# Antibody Fv replacements at the interface with a BrnT-like toxin

The target is a BrnT-like toxin from Bippervirus.

Target sequence: MGQTVKIASRARRHGGGRARIIAAMRHCQDPQVSEDRPGVVEFRGLDDHGKGLVILVRDGDRRPNELVVFHVHPVAFYR

Starting Fv, each chain numbered sequentially: VH: QVQLVQSGAEVKKPGSSVKVSCKAFGGTSSMKSASWVRQAPGQGLEWMGRIILIDGTTNYAQKFQGRVTLIADKSTNTAYMELSSLRSEDTAVYYCAGSFGGRSPGFITIWGQGTMVTVSS VL: DIQMTQSPSSLSASVGDRVTITCRASQGSRLLAAWYQQKPEKAPKSLIYAGFALQSGVPSRFSGSGSGTDFTLTISSLQPEDFATYYCQQLYGDTYTFGGGTKVEIK

In silico complex, binder last:
């Protein structure tokens, strides 16, 4: 991936372990540009245990190549 | 694996219109949005517009507003681009490029083979 | 519409070189950027989406990076099949502008 991924505290509250989030982002084949939130990309993918996650990501502002995951919630498998 | 197949090459006279089709085949996913991108000989890629197939919502580049119409037929998994008032400067290869999965504008993942449109008197 | 400045317009490189191509958008973010490869007389091929993510089948020598409205495609060790023209794109707002392209040629 080659990116620094920062996971906001609020995002971790909903089952956002780092490894699970990274796995779900890597498994996502169709990230969506958010229509409601400028600059936000939505990832939907399976974590490393086959559970579906929705992950909202924005560009970071503190380090080069930083991604900020600011929202995570579980869902049924999405294709 | 999904493929996008475009309609064949066309030769058109100035002032006429052209309609290019783009149909998705294969795979288990429907095309969710289609972008149309043209490339004049020896030139770069030029984005023309995008359509969301489920509801027909369109966005166009300002340059093409008023001349381009994008149409979707979700029942046949097909997108269409119509360009009117053709001029010689419209001679280009026209590509469709699709996103799959999801419900909103997505990143392009699959490109059609391109359709050459030649506008000459 | 978004203005895109892609540089360089062309470069010459040898197999094994590290190649860097940059884009600057008037609006948007590197997270809404995509990168494409096009070989002569072929359709473009999607390489990178969301500013960093590789499309399926794209070798790991390709990477996307950036900050704010500046974003970069890097090829860590250029291979013979990488001689092509590369384009960036910004997917911010309601228009999706391409950069002018960078032709990577054999030195």
């Amino acid at each position: 991936m080659g990116q620094t991924v920062k996971i906001a505290s609020r995002a971790r509250r909903h089952g956002g372990g780092r490894a699970r989030i990274i796995a779900a982002m890597r498994h996502c084949q169709d990230p969506q540009v958010s229509e409601d939130r400028p600059g936000v990309v939505e990832f939907r993918g399976l974590d490393d245990h086959g559970k579906g996650l929705v992950i909202l990501v924005r560009d970071g502002d503190r380090r080069p190549n930083e991604l900020v995951v600011f929202h995570v919630h579980p869902v049924a498998f999405y294709r | 694996q999904v493929q996008l197949v475009q309609s064949g090459a066309e030769v058109k006279k100035p002032g006429s219109s052209v309609k290019v089709s783009c149909k998705a085949f294969g795979g288990t996913s429907s095309m969710k949005s289609a972008s149309w991108v043209r490339q004049a000989p020896g030139q770069g890629l030029e984005w023309m517009g995008r359509i969301i197939l489920i509801d027909g919502t369109t966005n166009y580049a300002q340059k093409f507003q008023g001349r381009v119409t994008l149409i979707a037929d979700k029942s046949t998994n097909t997108a269409y681009m119509e360009l009117s008032s053709l001029r010689s400067e419209d001679t280009a290869v026209y590509y469709c490029a699709g996103s799959f999965g999801g419900r909103s504008p997505g990143f392009i993942t699959i490109w059609g083979q391109g359709t050459m449109v030649t506008v000459s008197s | 519409d978004i203005q895109m400045t892609q540089s360089p317009s062309s470069l010459s490189a040898s197999v094994g070189d590290r190649v860097t191509i940059t884009c600057r958008a008037s609006q948007g973010s590197r997270l809404l950027a995509a990168w494409y490869q096009q070989k002569p007389e072929k359709a473009p091929k999607s390489l990178i989406y969301a500013g960093f993510a590789l499309q399926s089948g794209v070798p790991s020598r390709f990477s996307g990076s950036g900050s704010g409205t500046d974003f970069t495609l890097t090829i860590s060790s250029l291979q013979p099949e990488d001689f092509a023209t590369y384009y960036c794109q910004q997917l911010y707002g309601d228009t999706y502008t391409f950069g002018g392209g960078t032709k990577v040629e054999i030195k």

Structures are modelled, and every gain, loss or tie in binding is a computed prediction rather than a measurement.

## CDR-H3 and the neighbouring light-chain loops

The first mutant combines heavy-chain Gly101His and Gly102Glu with light-chain Phe52His and Tyr92Phe. On the target, Gly101 hydrogen-bonds to Gln32, Gly102 grazes Asp30 and Gln32, Phe52 lies against Gln3 and Leu67, and Tyr92 covers Pro38 and Gly39. It is a poorer predicted binder than its parent, the starting design. With no reliable pose, the cause is unclear.

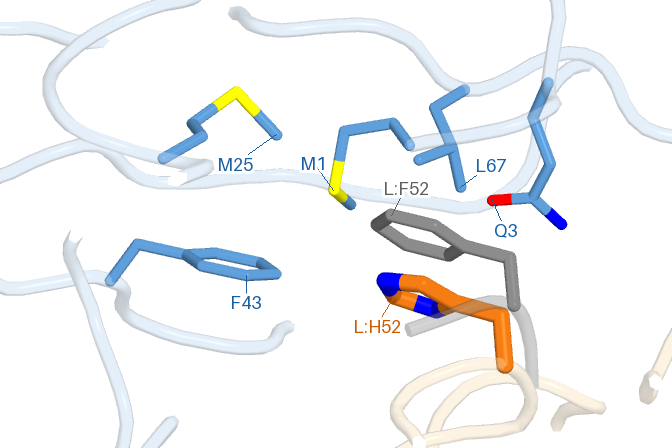
Light-chain Phe52His near target Gln3, Phe43 and Leu67, with the old side chain gray, the new one orange and target residues blue. Dashes in these pictures mark polar contacts in a single prediction; the discussion ignores those that don't recur across predictions.

Heavy-chain Ser29Tyr and light-chain Ala53Lys alter residues with no lasting target contact. The result is a better predicted binder and becomes the parent. Tyr29 stays clear, while Lys53 hydrogen-bonds to the target backbone at Met25, Arg26 and Cys28. Carbonyls exposed at a helix end suit a positive amine, so the lysine is the likelier contributor.

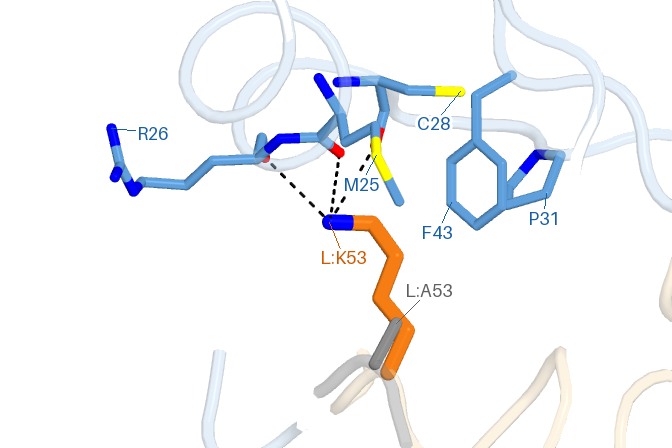
Light-chain Ala53Lys with target Met25, Arg26 and Cys28.

Heavy-chain Phe100Tyr comes with light-chain Leu32Arg. Phe100 skims target Asp30, and Leu32 rests on target Val33, Gly39 and Val41. This pair makes a poorer predicted binder. Tyr100 has no steady contact. Arg32 keeps Val33, bonds to the Ser34 backbone and forms a salt bridge with Glu35, but leaves Gly39 and Val41. The polar gains may not repay the lost nonpolar packing.

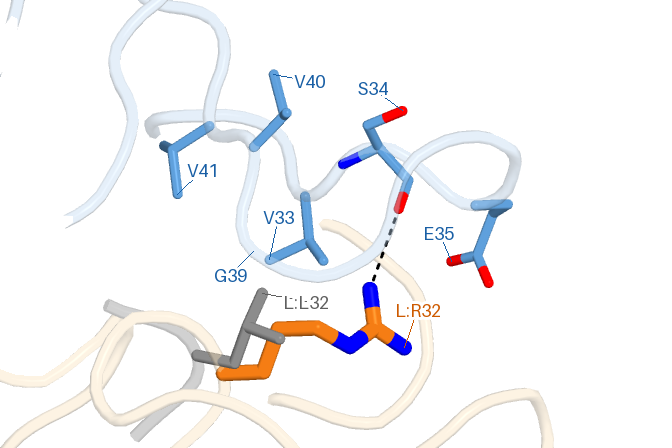
Light-chain Leu32Arg with target Val33, Ser34, Glu35 and Val41.

Heavy-chain Gly106Lys and Phe107Ile change a glycine just reaching target Pro31 and Gln32 and a ring lying on target Pro31 and Val33. The mutant is a poorer predicted binder. Lys106 only brushes Ser34 and Glu35, and Ile107 retains Val33 alone, suggesting that the broader ring spans this patch better.

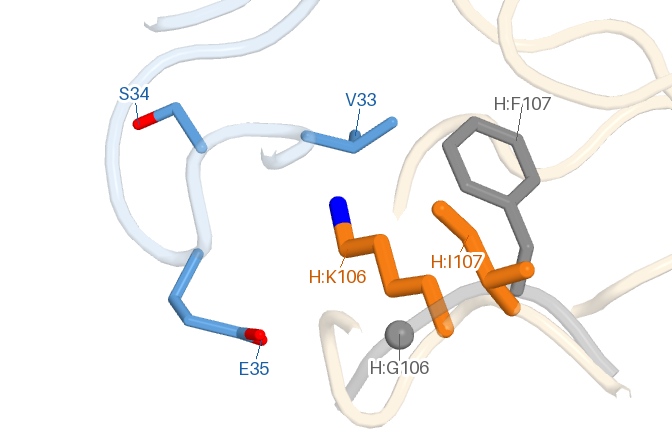
Heavy-chain Phe107Ile and Gly106Lys near target Val33, Ser34 and Glu35, with the parent laid onto the mutant's pose.

## The light chain around target Asp59 and Pro31

In light-chain Leu31Tyr and Tyr92Asn, the original leucine nestles against target Val57, Arg58, Asp59 and Leu67, and the original tyrosine against target Pro38. A much poorer predicted binder results, without a dependable pose. Tyrosine may crowd the leucine's site, or asparagine may cover the proline poorly.

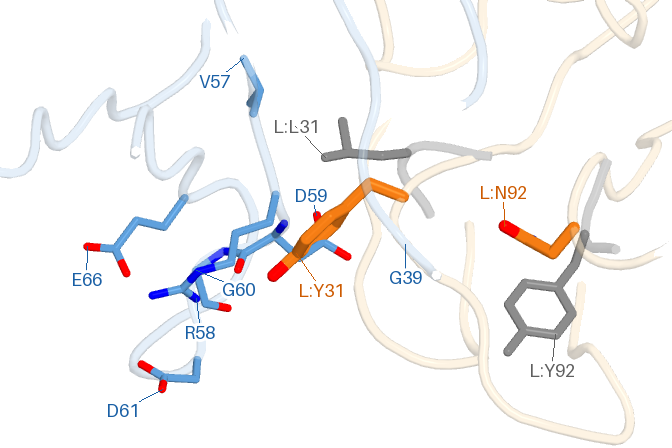
Light-chain Leu31Tyr and Tyr92Asn near target Gly39, Val57, Arg58 and Asp59, with the mutant laid onto the parent's pose.

Heavy-chain Gly102Asn accompanies light-chain Arg30Tyr. The Gly102 backbone bonds to target Asp30. Arg30 forms a salt bridge with target Asp59, touches Asn65, and hydrogen-bonds to Gln3 and the Glu66 backbone. This mutant is a far poorer predicted binder. Its pose is uncertain, though removing the positive charge beside Asp59 is a plausible cost.

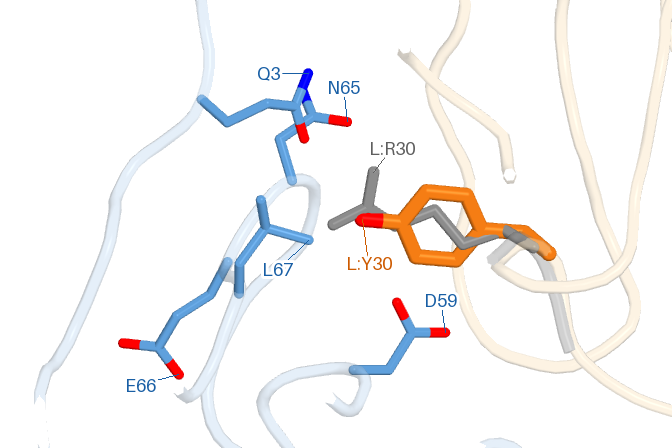
Light-chain Arg30Tyr near target Gln3, Asp59, Asn65 and Glu66, with the mutant laid onto the parent's pose.

Light-chain Tyr49Phe and Gly51Leu act on a framework tyrosine, which sits on target Pro31 and bonds to the Gln29 backbone, and a glycine without steady contact. Together they give a better predicted binder, which is carried forward. Phe49 keeps Pro31 without the hydrogen bond, and Leu51 reaches target Gln3, so added nonpolar packing may explain the gain. Light-chain Arg30 trades its salt bridge for backbone-mediated bonds to Asp59 and Pro64, and light-chain Ser29 now bonds to Asp59.

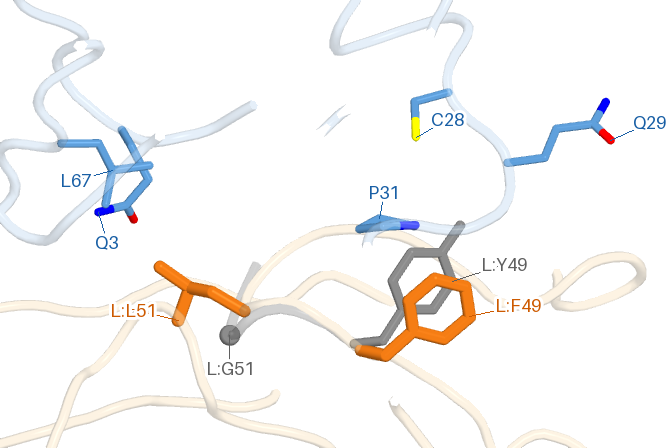
Light-chain Tyr49Phe and Gly51Leu with target Gln3, Gln29 and Pro31.

Heavy-chain Phe107Leu is paired with light-chain Lys53Arg. Phe107 covers target Pro31 and Val33, while Lys53 holds the target's helix-end carbonyls and leans on Phe43. Conservative as they look, these replacements yield a much poorer predicted binder. No trustworthy pose emerges. The ring is missing again, and arginine's wider head may fit the carbonyls less well, but either could be responsible.

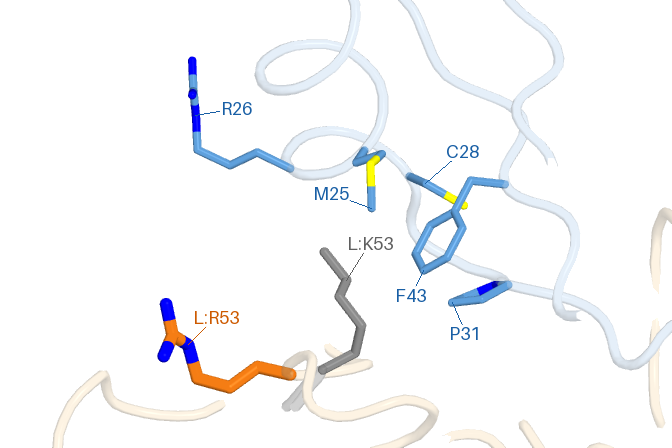
Light-chain Lys53Arg with target Met25, Arg26, Cys28 and Phe43.

Heavy-chain Pro105Gly and light-chain Leu32Ile replace a proline against target Glu35 and the leucine on target Val33, Gly39 and Val41. The combination is a far poorer predicted binder. Gly105 scarcely reaches Val33, and Ile32 keeps only Gly39. Glycine may loosen the loop, while isoleucine's branching near the backbone may keep it from the valines.

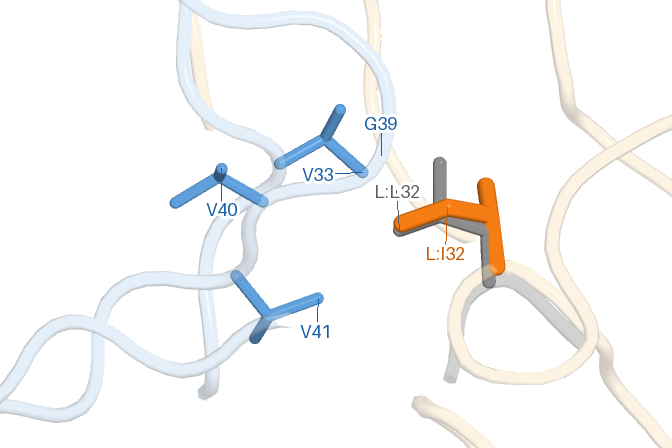
Light-chain Leu32Ile with target Val33, Gly39 and Val41.

Light-chain Ser29Ile and Ala50Phe exchange the serine bonded to target Asp59 and the alanine touching target Pro31. Here the mutant is a markedly poorer predicted binder. Ile29 makes no steady contact. Phe50 spreads over Pro31, Val33 and Val41, but the pose shifts, heavy-chain Phe107 leaves Val33, and light-chain Arg30 loses bonds to Asp59 and Pro64. The new ring may displace more than it adds.

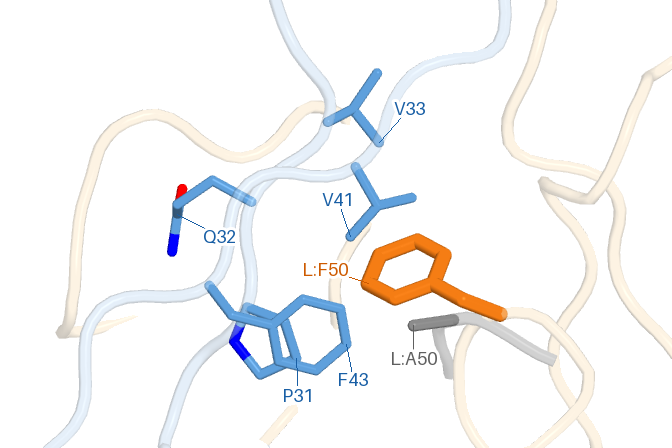
Light-chain Ala50Phe with target Pro31, Val33 and Val41.

## The heavy-chain rim and CDR-L1

Heavy-chain Ile52Ser and Gly102Phe alter residues that only graze target Glu35 and Gln32, respectively. The mutant is a comparable predicted binder, and the parent stays. Ser52 sits clear, while Phe102 lies against target Arg44 and bonds through its backbone to Gln32. Position 102 can apparently accept bulk, though these contacts bring no net gain.

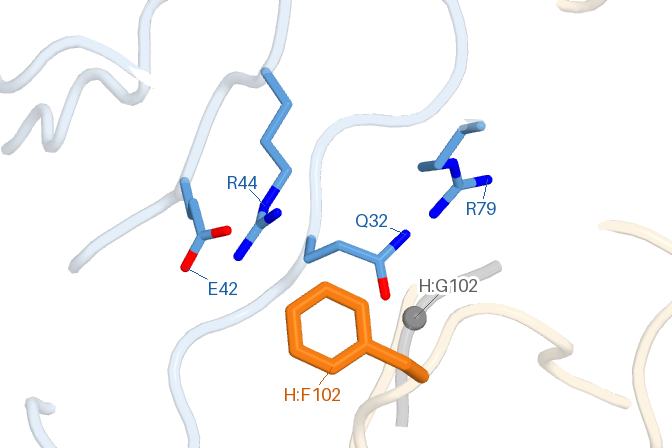
Heavy-chain Gly102Phe with target Gln32, Glu42 and Arg44.

Heavy-chain Gly101Thr and Gly102Thr join light-chain Ser29Lys and Leu32Met. Both glycines skim target Gln32, Ser29 bonds to target Asp59, and Leu32 covers its valine patch. The outcome is a poorer predicted binder. Thr101 bonds to Gln32, Thr102 has no stable contact, and Met32 adds target Val40 to the patch. Lys29 touches Asp59 without the serine's hydrogen bond. That loss may matter, as may light-chain Lys53 leaving target Phe43, but the contacts give no clear explanation.

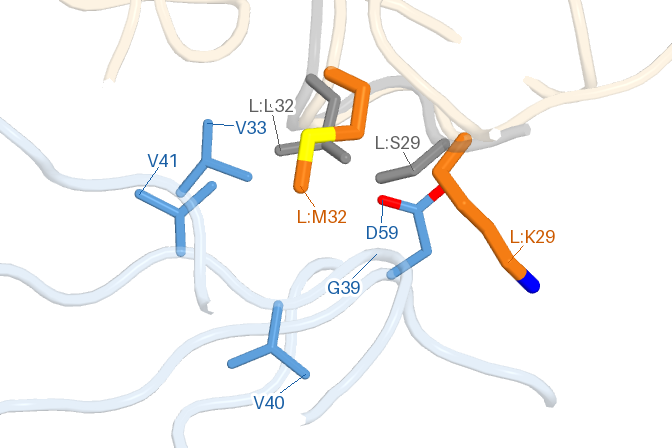
Light-chain Leu32Met and Ser29Lys with target Val33, Val40, Val41 and Asp59.

Heavy-chain Phe100Tyr returns, now with light-chain Arg30Lys, Asp94Ser and Tyr96Arg. Among the old residues only Arg30 steadily engages the target, at Asp59 and the Pro64 and Glu66 backbone. This mutant is a better predicted binder and takes over as parent. Lys30 keeps those bonds, restores the Asp59 salt bridge and touches Asn65. Arg96 just reaches target Glu35, while Tyr100 and Ser94 stay clear. The salt bridge and added positive charge near acidic target residues probably help, although no replacement is isolated.

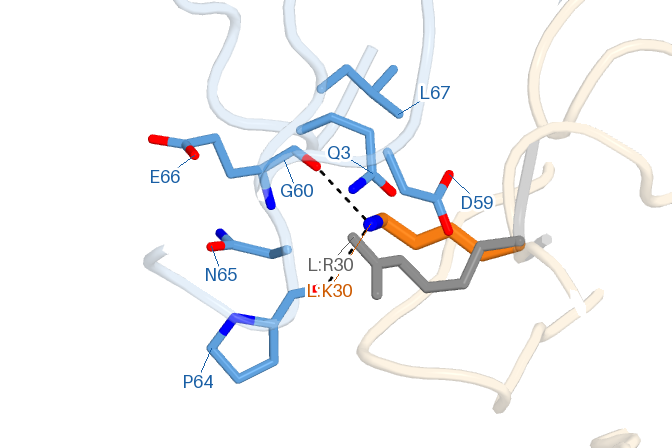
Light-chain Arg30Lys with target Asp59, Pro64, Asn65 and Glu66.

Heavy-chain Leu53Pro and Asp55Ser change CDR-H2 residues with no persistent target contact. The mutant is neither a better nor a poorer predicted binder, and is not kept. The new residues also stay clear, which likely explains the tie.

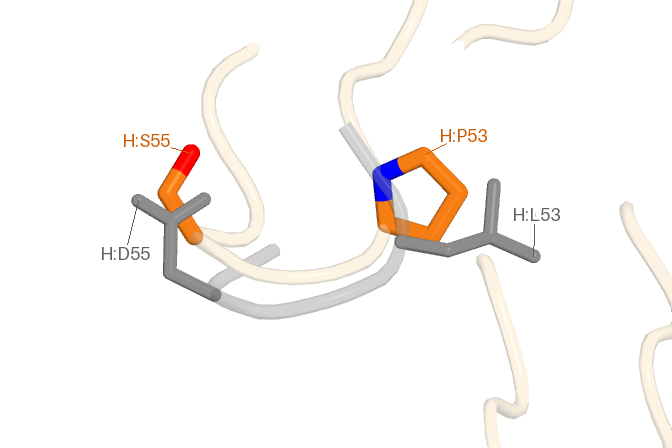
Heavy-chain Leu53Pro and Asp55Ser, with no target residue near enough to draw.

Heavy-chain Met31Ile and Arg50Lys replace a methionine away from the target and an arginine salt-bridged to target Glu35. They give a roughly equivalent predicted binder, so the parent stands. Neither new residue holds a contact, suggesting that this salt bridge contributes little.

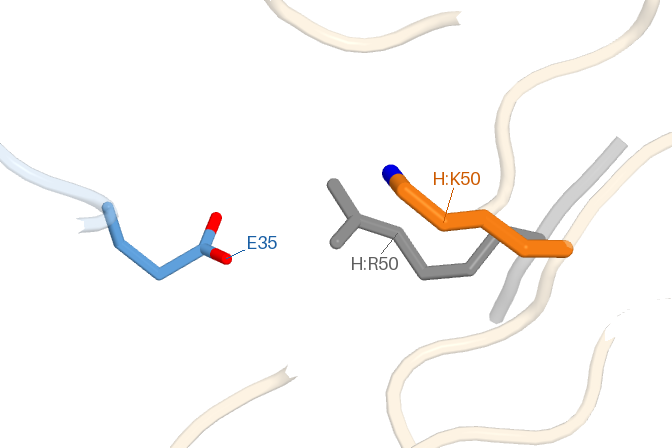
Heavy-chain Arg50Lys with target Glu35.

## What the target wants

The best design carries heavy-chain Ser29Tyr and Phe100Tyr and light-chain Arg30Lys, Tyr49Phe, Gly51Leu, Ala53Lys, Asp94Ser and Tyr96Arg. It is a far better predicted binder than the start, with moderate confidence in its modelled interface.

Its sequence: VH: QVQLVQSGAEVKKPGSSVKVSCKAFGGTYSMKSASWVRQAPGQGLEWMGRIILIDGTTNYAQKFQGRVTLIADKSTNTAYMELSSLRSEDTAVYYCAGSYGGRSPGFITIWGQGTMVTVSS VL: DIQMTQSPSSLSASVGDRVTITCRASQGSKLLAAWYQQKPEKAPKSLIFALFKLQSGVPSRFSGSGSGTDFTLTISSLQPEDFATYYCQQLYGSTRTFGGGTKVEIK

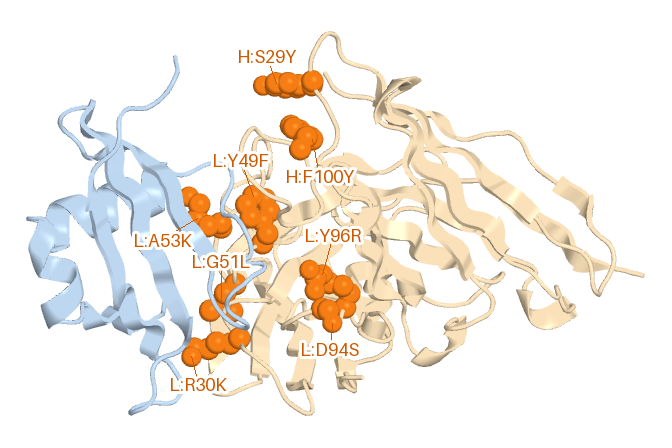
The final complex, with the target pale blue, the binder pale orange and side chains that differ from the start as orange spheres.

The predictions favor an interface carried mainly by the light chain, with Lys30 at target Asp59 and Lys53 at the target's Met25, Arg26 and Cys28 carbonyls. Light-chain Ser29 supplies a small hydrogen-bond donor to Asp59.

Between those polar anchors, they favor closely fitted nonpolar side chains. These are light-chain Leu31 at target Val57 and Leu67, Leu32 at Val33 and Val41, Phe49 and a small Ala50 at Pro31, and Leu51 at Gln3. Light-chain Phe52 and Tyr92 stay aromatic, against target Leu67 and Pro38 respectively. From the heavy chain, Phe107 spans target Pro31 and Val33 and Pro105 meets Glu35, while the CDR-H2 positions tried appear tolerant.

The predictions disfavor mutants that lose the charge at light-chain position 30, enlarge light-chain Leu31 or Ala50, replace light-chain Ser29, Leu32 or Lys53, or give up heavy-chain Pro105 or Phe107. Because replacements always came in groups, each of these preferences remains an inference.